The target is a DUF2691 family protein from an unclassified Clostridium.

Target sequence: MIRGLRFKIPNEYNFFINKITDGINKDTYVWGIFEDQVFVEKGDFLFDSDIYSGQKFNEIISQSPYYATALNLQVFPCETNIQQVKNYNEFLSSNCELVFLICDVIFVDIYSKSMKIIEIIRLNAQNNNFQEIEYITDENDRIKEFDNYL

Starting binder: KRNRSLTEDEQEIIPEIIPLMIDISKSGDDDDSREIFFELLQILISFVHQVTGHPFFRFRFRRR

Computed backbone of the complex, before any changes:
């Protein structure tokens, strides 16, 4: 069974969250930031809140290029049910729609319950020439915990 | 929930480290360049933990 998609992005300041999520209607969701080290070029953090409406989230990620060493972004249908999911089993049993992970600048792992969303992101990754694009499956998933910090 | 702001002095450190990390990856894709990149990444993440008070982060293994 397909769980999501993984790929490698370039090591540079850019708009990769925008490019990866292009074509997803962000306004229908609430965007939760559960962990981030995402920097704008002048050295400050990009995100200043734990939770964004889709409109505000899109505004924040569109300001200037950013560089992410770590990100744990999780997407929910409404603000009253925001609770971080810790692993894939919790993701399945929750109302979380999307888990978006960046690790070590270049590794992106996306989990979604919707094959439509997975294929939108796969097309975005292909069109941006991201490397090593592959589905995450029940057999090949290497991530045991979404947040593995102590 | 977390420390979200860096002081101006702290913000000056980030733009010194990240360009080095980017420049190293442009120099080549050999083992030495990757090692230097991950050393710089560890320095940056440790600096951010120190100044924000966030828990110490362990890196996920990079793909080889």
């Amino acid at each position: 069974m397909i769980r999501g998609l993984r790929f490698k992005i370039p090591n540079e300041y850019n708009f990769f969250i925008n490019k990866i999520t292009d074509g997803i209607n962000k306004d229908t969701y609430v965007w939760g930031i559960f962990e981030d080290q995402v920097f704008v070029e002048k050295g400050d953090f990009l995100f200043d809140s734990d939770i964004y409406s889709g409109q505000k989230f899109n505004e924040i990620i569109s300001q200037s290029p950013y560089y992410a060493t770590a990100l744990n972004l999780q997407v929910f249908p409404c603000e009253t049910n925001i609770q971080q999911v810790k692993n894939y089993n919790e993701f399945l049993s929750s109302n979380c729609e999307l888990v978006f992970l960046i690790c070590d600048v270049i590794f992106v792992d996306i989990y979604s319950k919707s094959m439509k969303i997975i294929e939108i992101i796969r097309l975005n990754a292909q069109n941006n020439n991201f490397q090593e694009i592959e589905y995450i499956t029940d057999e090949n998933d290497r991530i045991k915990e979404f947040d593995n910090y102590l | 929930k977390r420390n979200r702001s860096l002081t101006e002095d702290e913000q000056e450190i980030i733009p010194e480290i990240i360009p080095l990390m980017i420049d190293i990856s442009k120099s080549g894709d050999d083992d030495d360049s990757r090692e230097i990149f991950f050393e710089l990444l560890q320095i940056l993440i440790s600096f951010v933990h120190q100044v924000t008070g966030h828990p110490f982060f362990r890196f996920r293994f990079r793909r080889r």

All structures and effects on binding described here are computed, and none has been tested experimentally.

With L41K + I45M, predicted binding is reduced. In the binder's second helix, Lys41 forms a salt bridge to target Asp104 but gives up the leucine's contact with Thr69, while Met45 only grazes target Gln37. The first helix also loses contact with target Gly43 and Asp44. The new charge pair apparently cannot repay the lost packing.

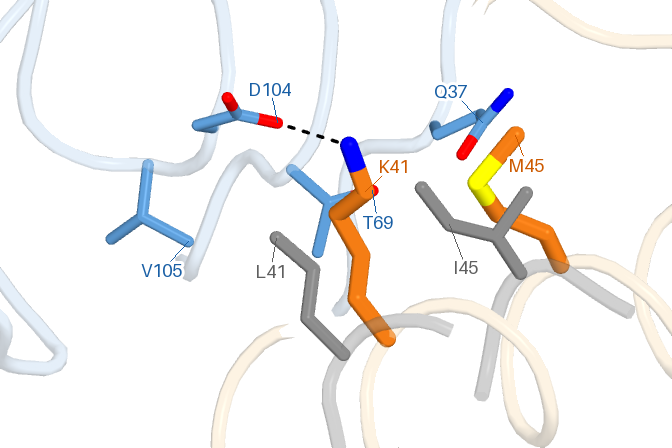
L41K + I45M near target Gln37, Thr69 and Asp104, with old side chains gray, new ones orange and target residues blue. These views use one predicted model apiece and draw its polar contacts as dashes; the discussion ignores those that don't recur across predictions.

R62Q greatly reduces predicted binding, and the model cannot place the binder reliably. Arg62, in the binder's C-terminal tail, only brushes target Phe107, so contacts do not explain this. Losing a positive charge near an acidic surface may contribute.

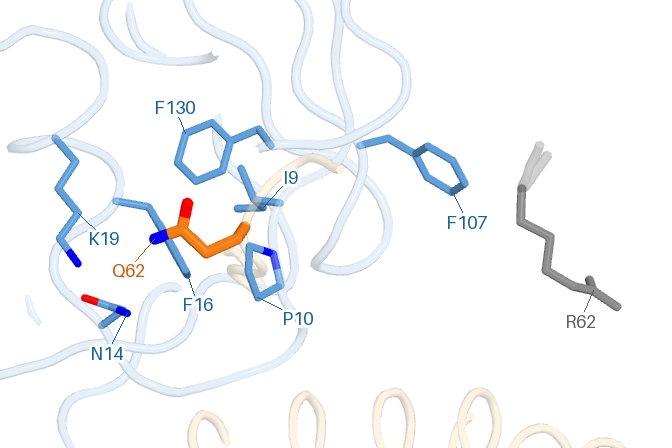
R62Q overlaid on the earlier pose, near target Phe16, Lys19 and Phe107.

Predicted binding improves greatly with F38Y, which becomes the running best. Phe38, in the binder's second helix, already lies against target Asp104, and tyrosine keeps that contact while adding a hydrogen bond, presumably from its hydroxyl to the carboxylate. Binder Leu41 leaves Asp104, but the tail engages further, with the Arg60 backbone now bonding to that same aspartate.

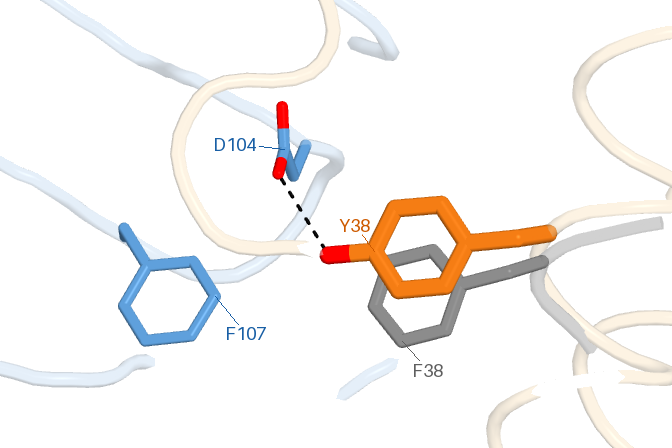
F38Y beside target Asp104 and Phe107.

R2S + F57I leaves predicted binding greatly reduced. Binder Arg2 had salt bridges to target Asp36 and Asp50, and binder Phe57 lay against target Gln37, Ala70 and Tyr149. Neither replacement holds a steady contact, the pose shifts, and the hydrogen bond from binder Tyr38 disappears. Losing the salt bridges is a plausible cause, though the changes are not separated.

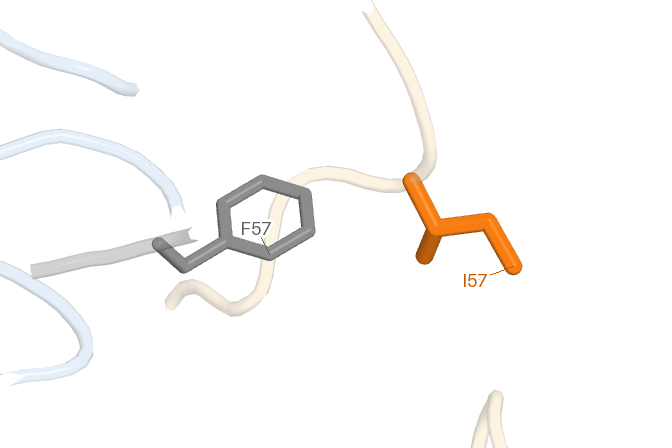
F57I, with the old binder overlaid on the new pose and no target residue close enough to draw.

For R2P + H54D, predicted binding is again greatly reduced, with no dependable pose. Proline cannot make the salt bridges of binder Arg2. Binder His54 had bonded to the backbone of target Asp36 and touched Tyr149, and an aspartate there would bring like charges together. Either change could be responsible.

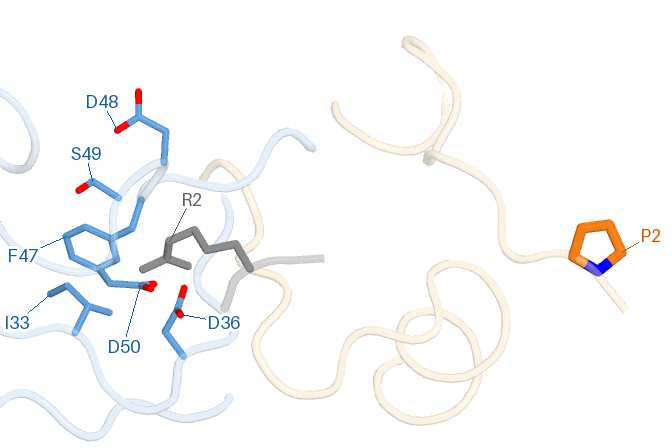
R2P overlaid on the earlier pose, near target Asp36, Asp48 and Asp50.

I22F reduces predicted binding. In the binder's first helix, Ile22 fits against target Asn11, Glu12, Tyr13 and Tyr67, whereas phenylalanine keeps only Asn11 and Tyr13. The compact, branched side chain seems to suit this spot better than a flat ring.

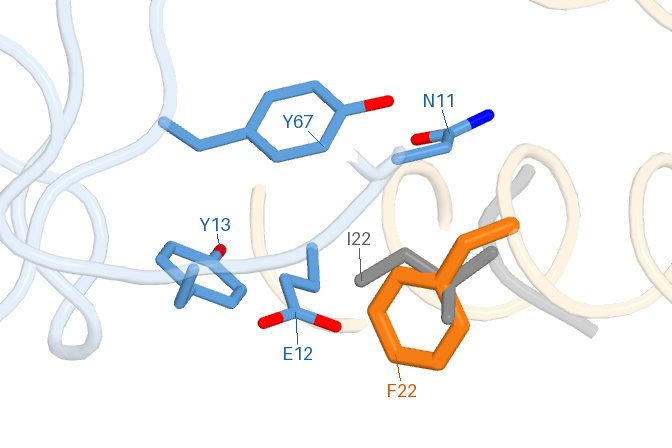
I22F among target Asn11, Glu12, Tyr13 and Tyr67.

Predicted binding is also reduced by Y38N + F59Y. Binder Asn38 has no steady contact, probably being too short to reach target Asp104. Residue 59 trades a glancing contact with Asp104 for equally faint ones with target Asn148 through Leu150, and binder Phe56 loses its backbone hydrogen bond to Leu150.

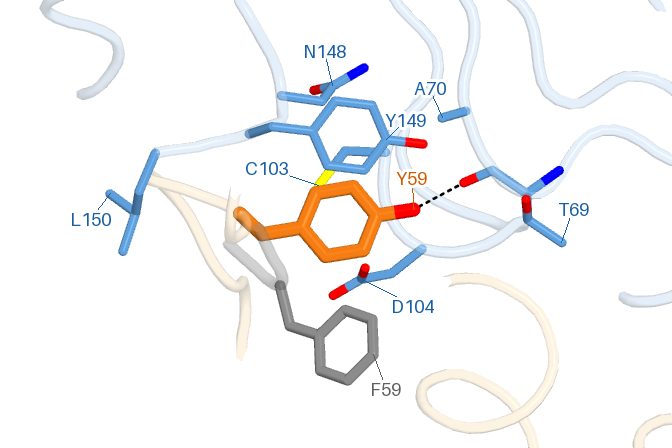
F59Y near target Asp104, Asn148, Tyr149 and Leu150.

The variant L6K + F61Y shows reduced predicted binding. Binder Leu6 rested on target Phe45, a natural hydrophobic pairing that lysine abandons, and binder Gln11 and Pro15 come away from target Gly43. Binder Tyr61 gains a hydrogen bond to target Asp109 but loses Arg142, so an added hydrogen bond does not guarantee a net gain.

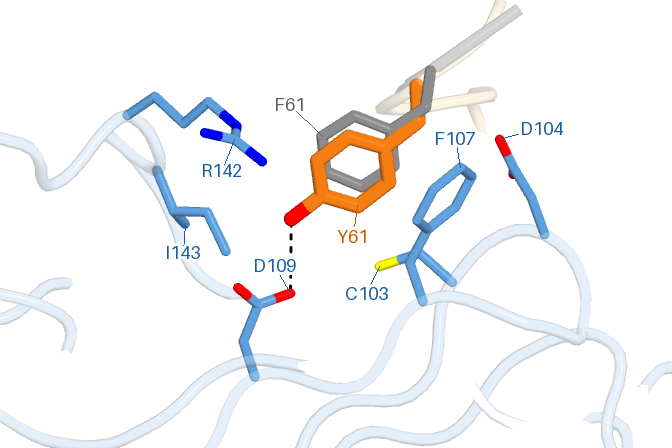
F61Y near target Cys103, Phe107, Asp109 and Arg142.

L41F leaves predicted binding essentially unchanged and is not kept. The larger ring retains target Thr69 and also reaches Asp104. Elsewhere, gains near the binder's N-terminus may be offset as binder Met21 leaves target Tyr67 and binder Phe56 stops resting against target Leu150.

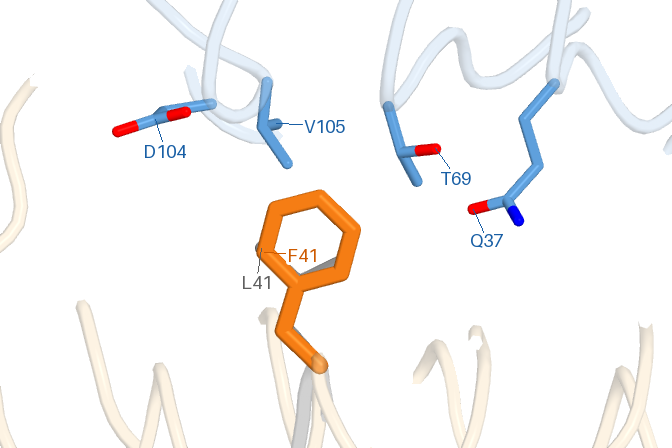
L41F near target Thr69 and Asp104.

With H54S + R60I, predicted binding is reduced. Binder Ser54 keeps none of the histidine's contacts. Binder Arg60 had hydrogen bonds to the target backbone from Glu145 through Asp147 and to Asn148. Isoleucine stays against target Cys103 and Asp104 but has no side-chain donors to hold that loop, which likely accounts for part of the loss.

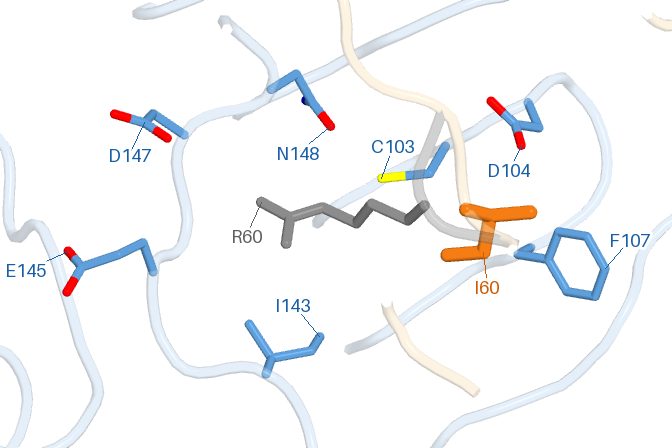
R60I near target Cys103, Asp104, Glu145, Asp147 and Asn148.

L6M + I14N reduces predicted binding greatly, and the binder has no trustworthy placement. Binder Leu6 and Ile14 had covered target Phe45 and Phe39, respectively. Methionine is a mild substitution, so the polar asparagine facing an aromatic ring is the likelier problem, though it is not tested alone.

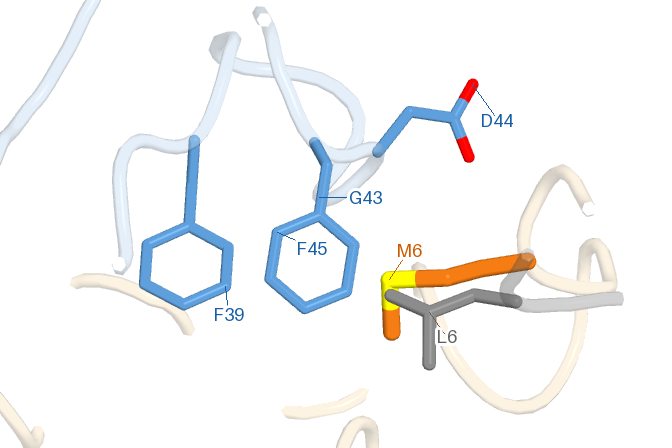
L6M near target Phe39, Asp44 and Phe45.

K1M + P15L improves predicted binding and, joining F38Y, gives the new running best. Binder Lys1 only skimmed target Asp50, and Met1 has no steady partner. Binder Leu15 keeps the proline's contact with target Gly43, extends to Lys42 and may also make a more regular first helix. Binder Arg2 gains contacts with target Ile33 as well, so the credit cannot be assigned to one change.

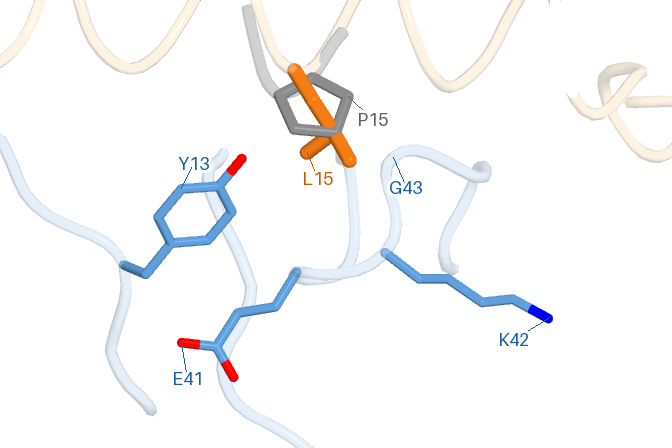
P15L beside target Lys42 and Gly43.

Predicted binding is about the same with S25T + R58K, which is not carried forward. Binder Thr25 preserves the serine's hydrogen bond to target Asn11. Binder Lys58 loses the bond to the backbone of target Tyr149 but keeps those to Asp147 and Asn148. Both changes seem to conserve the chemistry that matters.

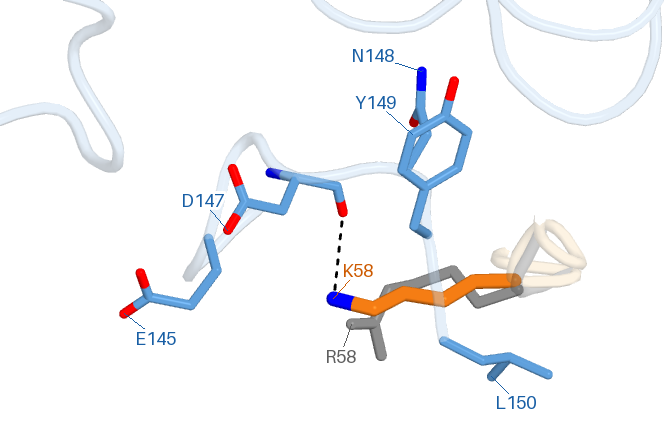
R58K along target Asp147 through Leu150.

L41F + F57I gives improved predicted binding and becomes the running best. Binder Phe41 again spans target Thr69 and Asp104. The smaller Ile57 keeps target Gln37, Ala70 and Tyr149 while releasing Asp36 and Asn148, and binder Arg2 now lies against Asp36. L41F was neutral on an earlier background, so the gain may come from Ile57 or from the combination. Isoleucine is evidently tolerated here, which points to R2S in the earlier R2S + F57I loss.

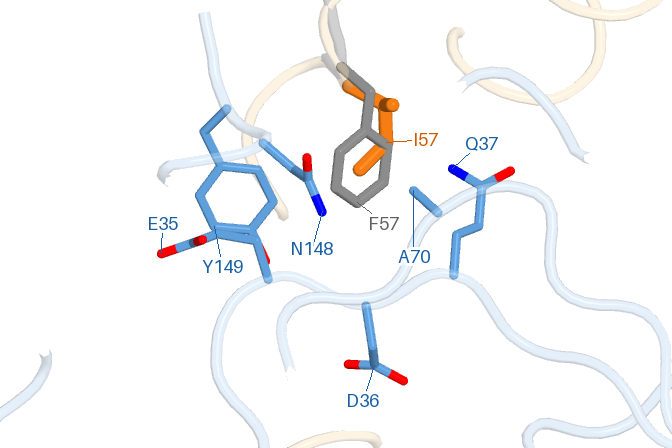
F57I near target Asp36, Gln37, Ala70 and Tyr149.

Q11D greatly reduces predicted binding, leaving the pose uncertain. Gln11, in the binder's first helix, sits against target Gly43 and Asp44. Aspartate shortens the side chain and would put a negative charge beside Asp44, so repulsion is a reasonable explanation.

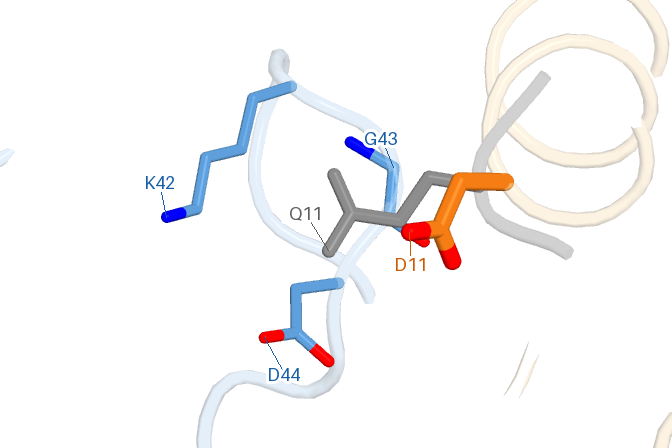
Q11D overlaid on the earlier pose, near target Lys42, Gly43 and Asp44.

Predicted binding is greatly reduced for L6K + V48T too, and no convincing complex emerges. Binder Leu6 and Val48 both touch target Phe45, and Val48 also meets Phe39. Making both polar probably strips this aromatic patch of its hydrophobic cover.

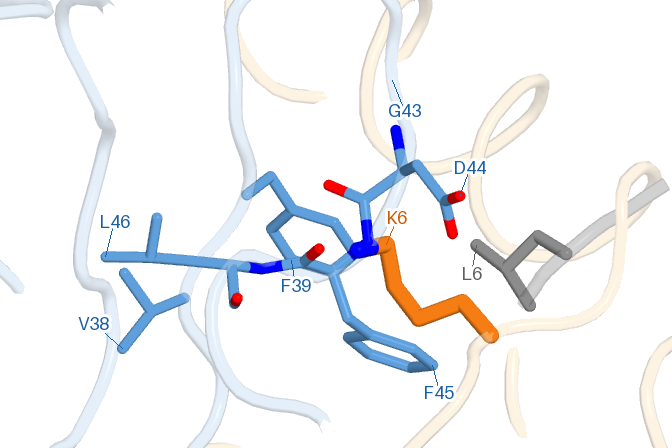
L6K overlaid on the earlier pose, near target Phe39, Asp44 and Phe45.

P55L + I57L reduces predicted binding. Binder Pro55 lay against target Tyr149, and Ile57 against Gln37, Ala70 and Tyr149, but both leucines make only fleeting contacts near the target's C-terminus. Binder Arg2 also loses some contact. Proline's rigidity and isoleucine's branching may help shape this loop.

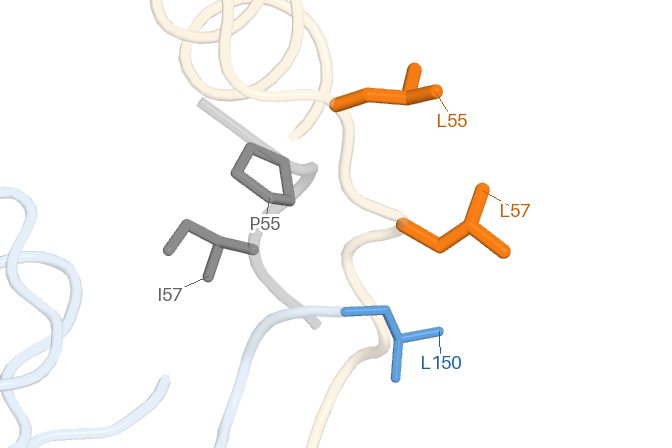
P55L + I57L near target Leu150, with the old binder overlaid on the new pose.

The best design overall carries K1M + P15L + F38Y + L41F + F57I. Its predicted binding is greatly improved over the start, and its interface is modeled with confidence.

Final binder: MRNRSLTEDEQEIILEIIPLMIDISKSGDDDDSREIFYELFQILISFVHQVTGHPFIRFRFRRR

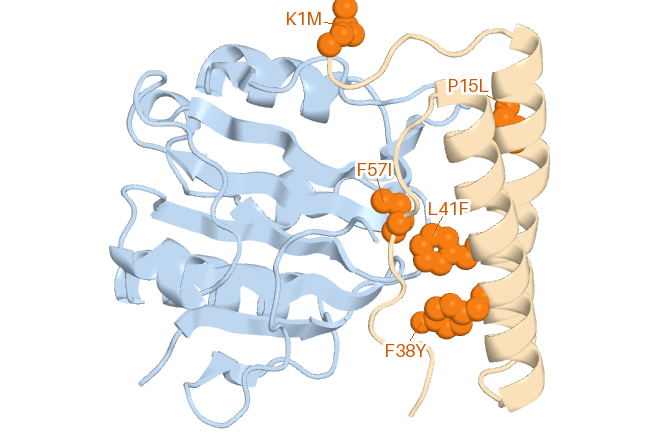
The final complex, with the target pale blue, the binder pale orange and side chains that differ from the start as orange spheres.

The predictions favor a binder that combines hydrophobic cover with positive or neutral partners for the target's acidic loops. Target Phe39 and Phe45 are best met by nonpolar side chains at binder positions 6, 14 and 48, with leucine at 15 alongside. The patch around target Tyr13 and Tyr67 suits isoleucines at binder positions 18 and 22, with a small hydroxyl side chain at 25 for target Asn11. At target Asp104, the clearest single gain comes from tyrosine at binder position 38, long enough to touch and hydrogen bond, next to leucine or phenylalanine at 41.

The binder's ends appear to matter as much as its helices. The models favor Arg2 for target Asp36 and Asp50, Pro55 and Ile57 against target Tyr149, and arginine or lysine at 58 with Arg60 for the target's C-terminal loop. Binder Phe61 covers target Phe107, and Arg62 is worth keeping despite its faint contact. The predictions disfavor acidic side chains beside the target's aspartates, polar ones over its aromatic patch, a bulky ring at binder position 22, and new polar bonds that come at the cost of existing packing.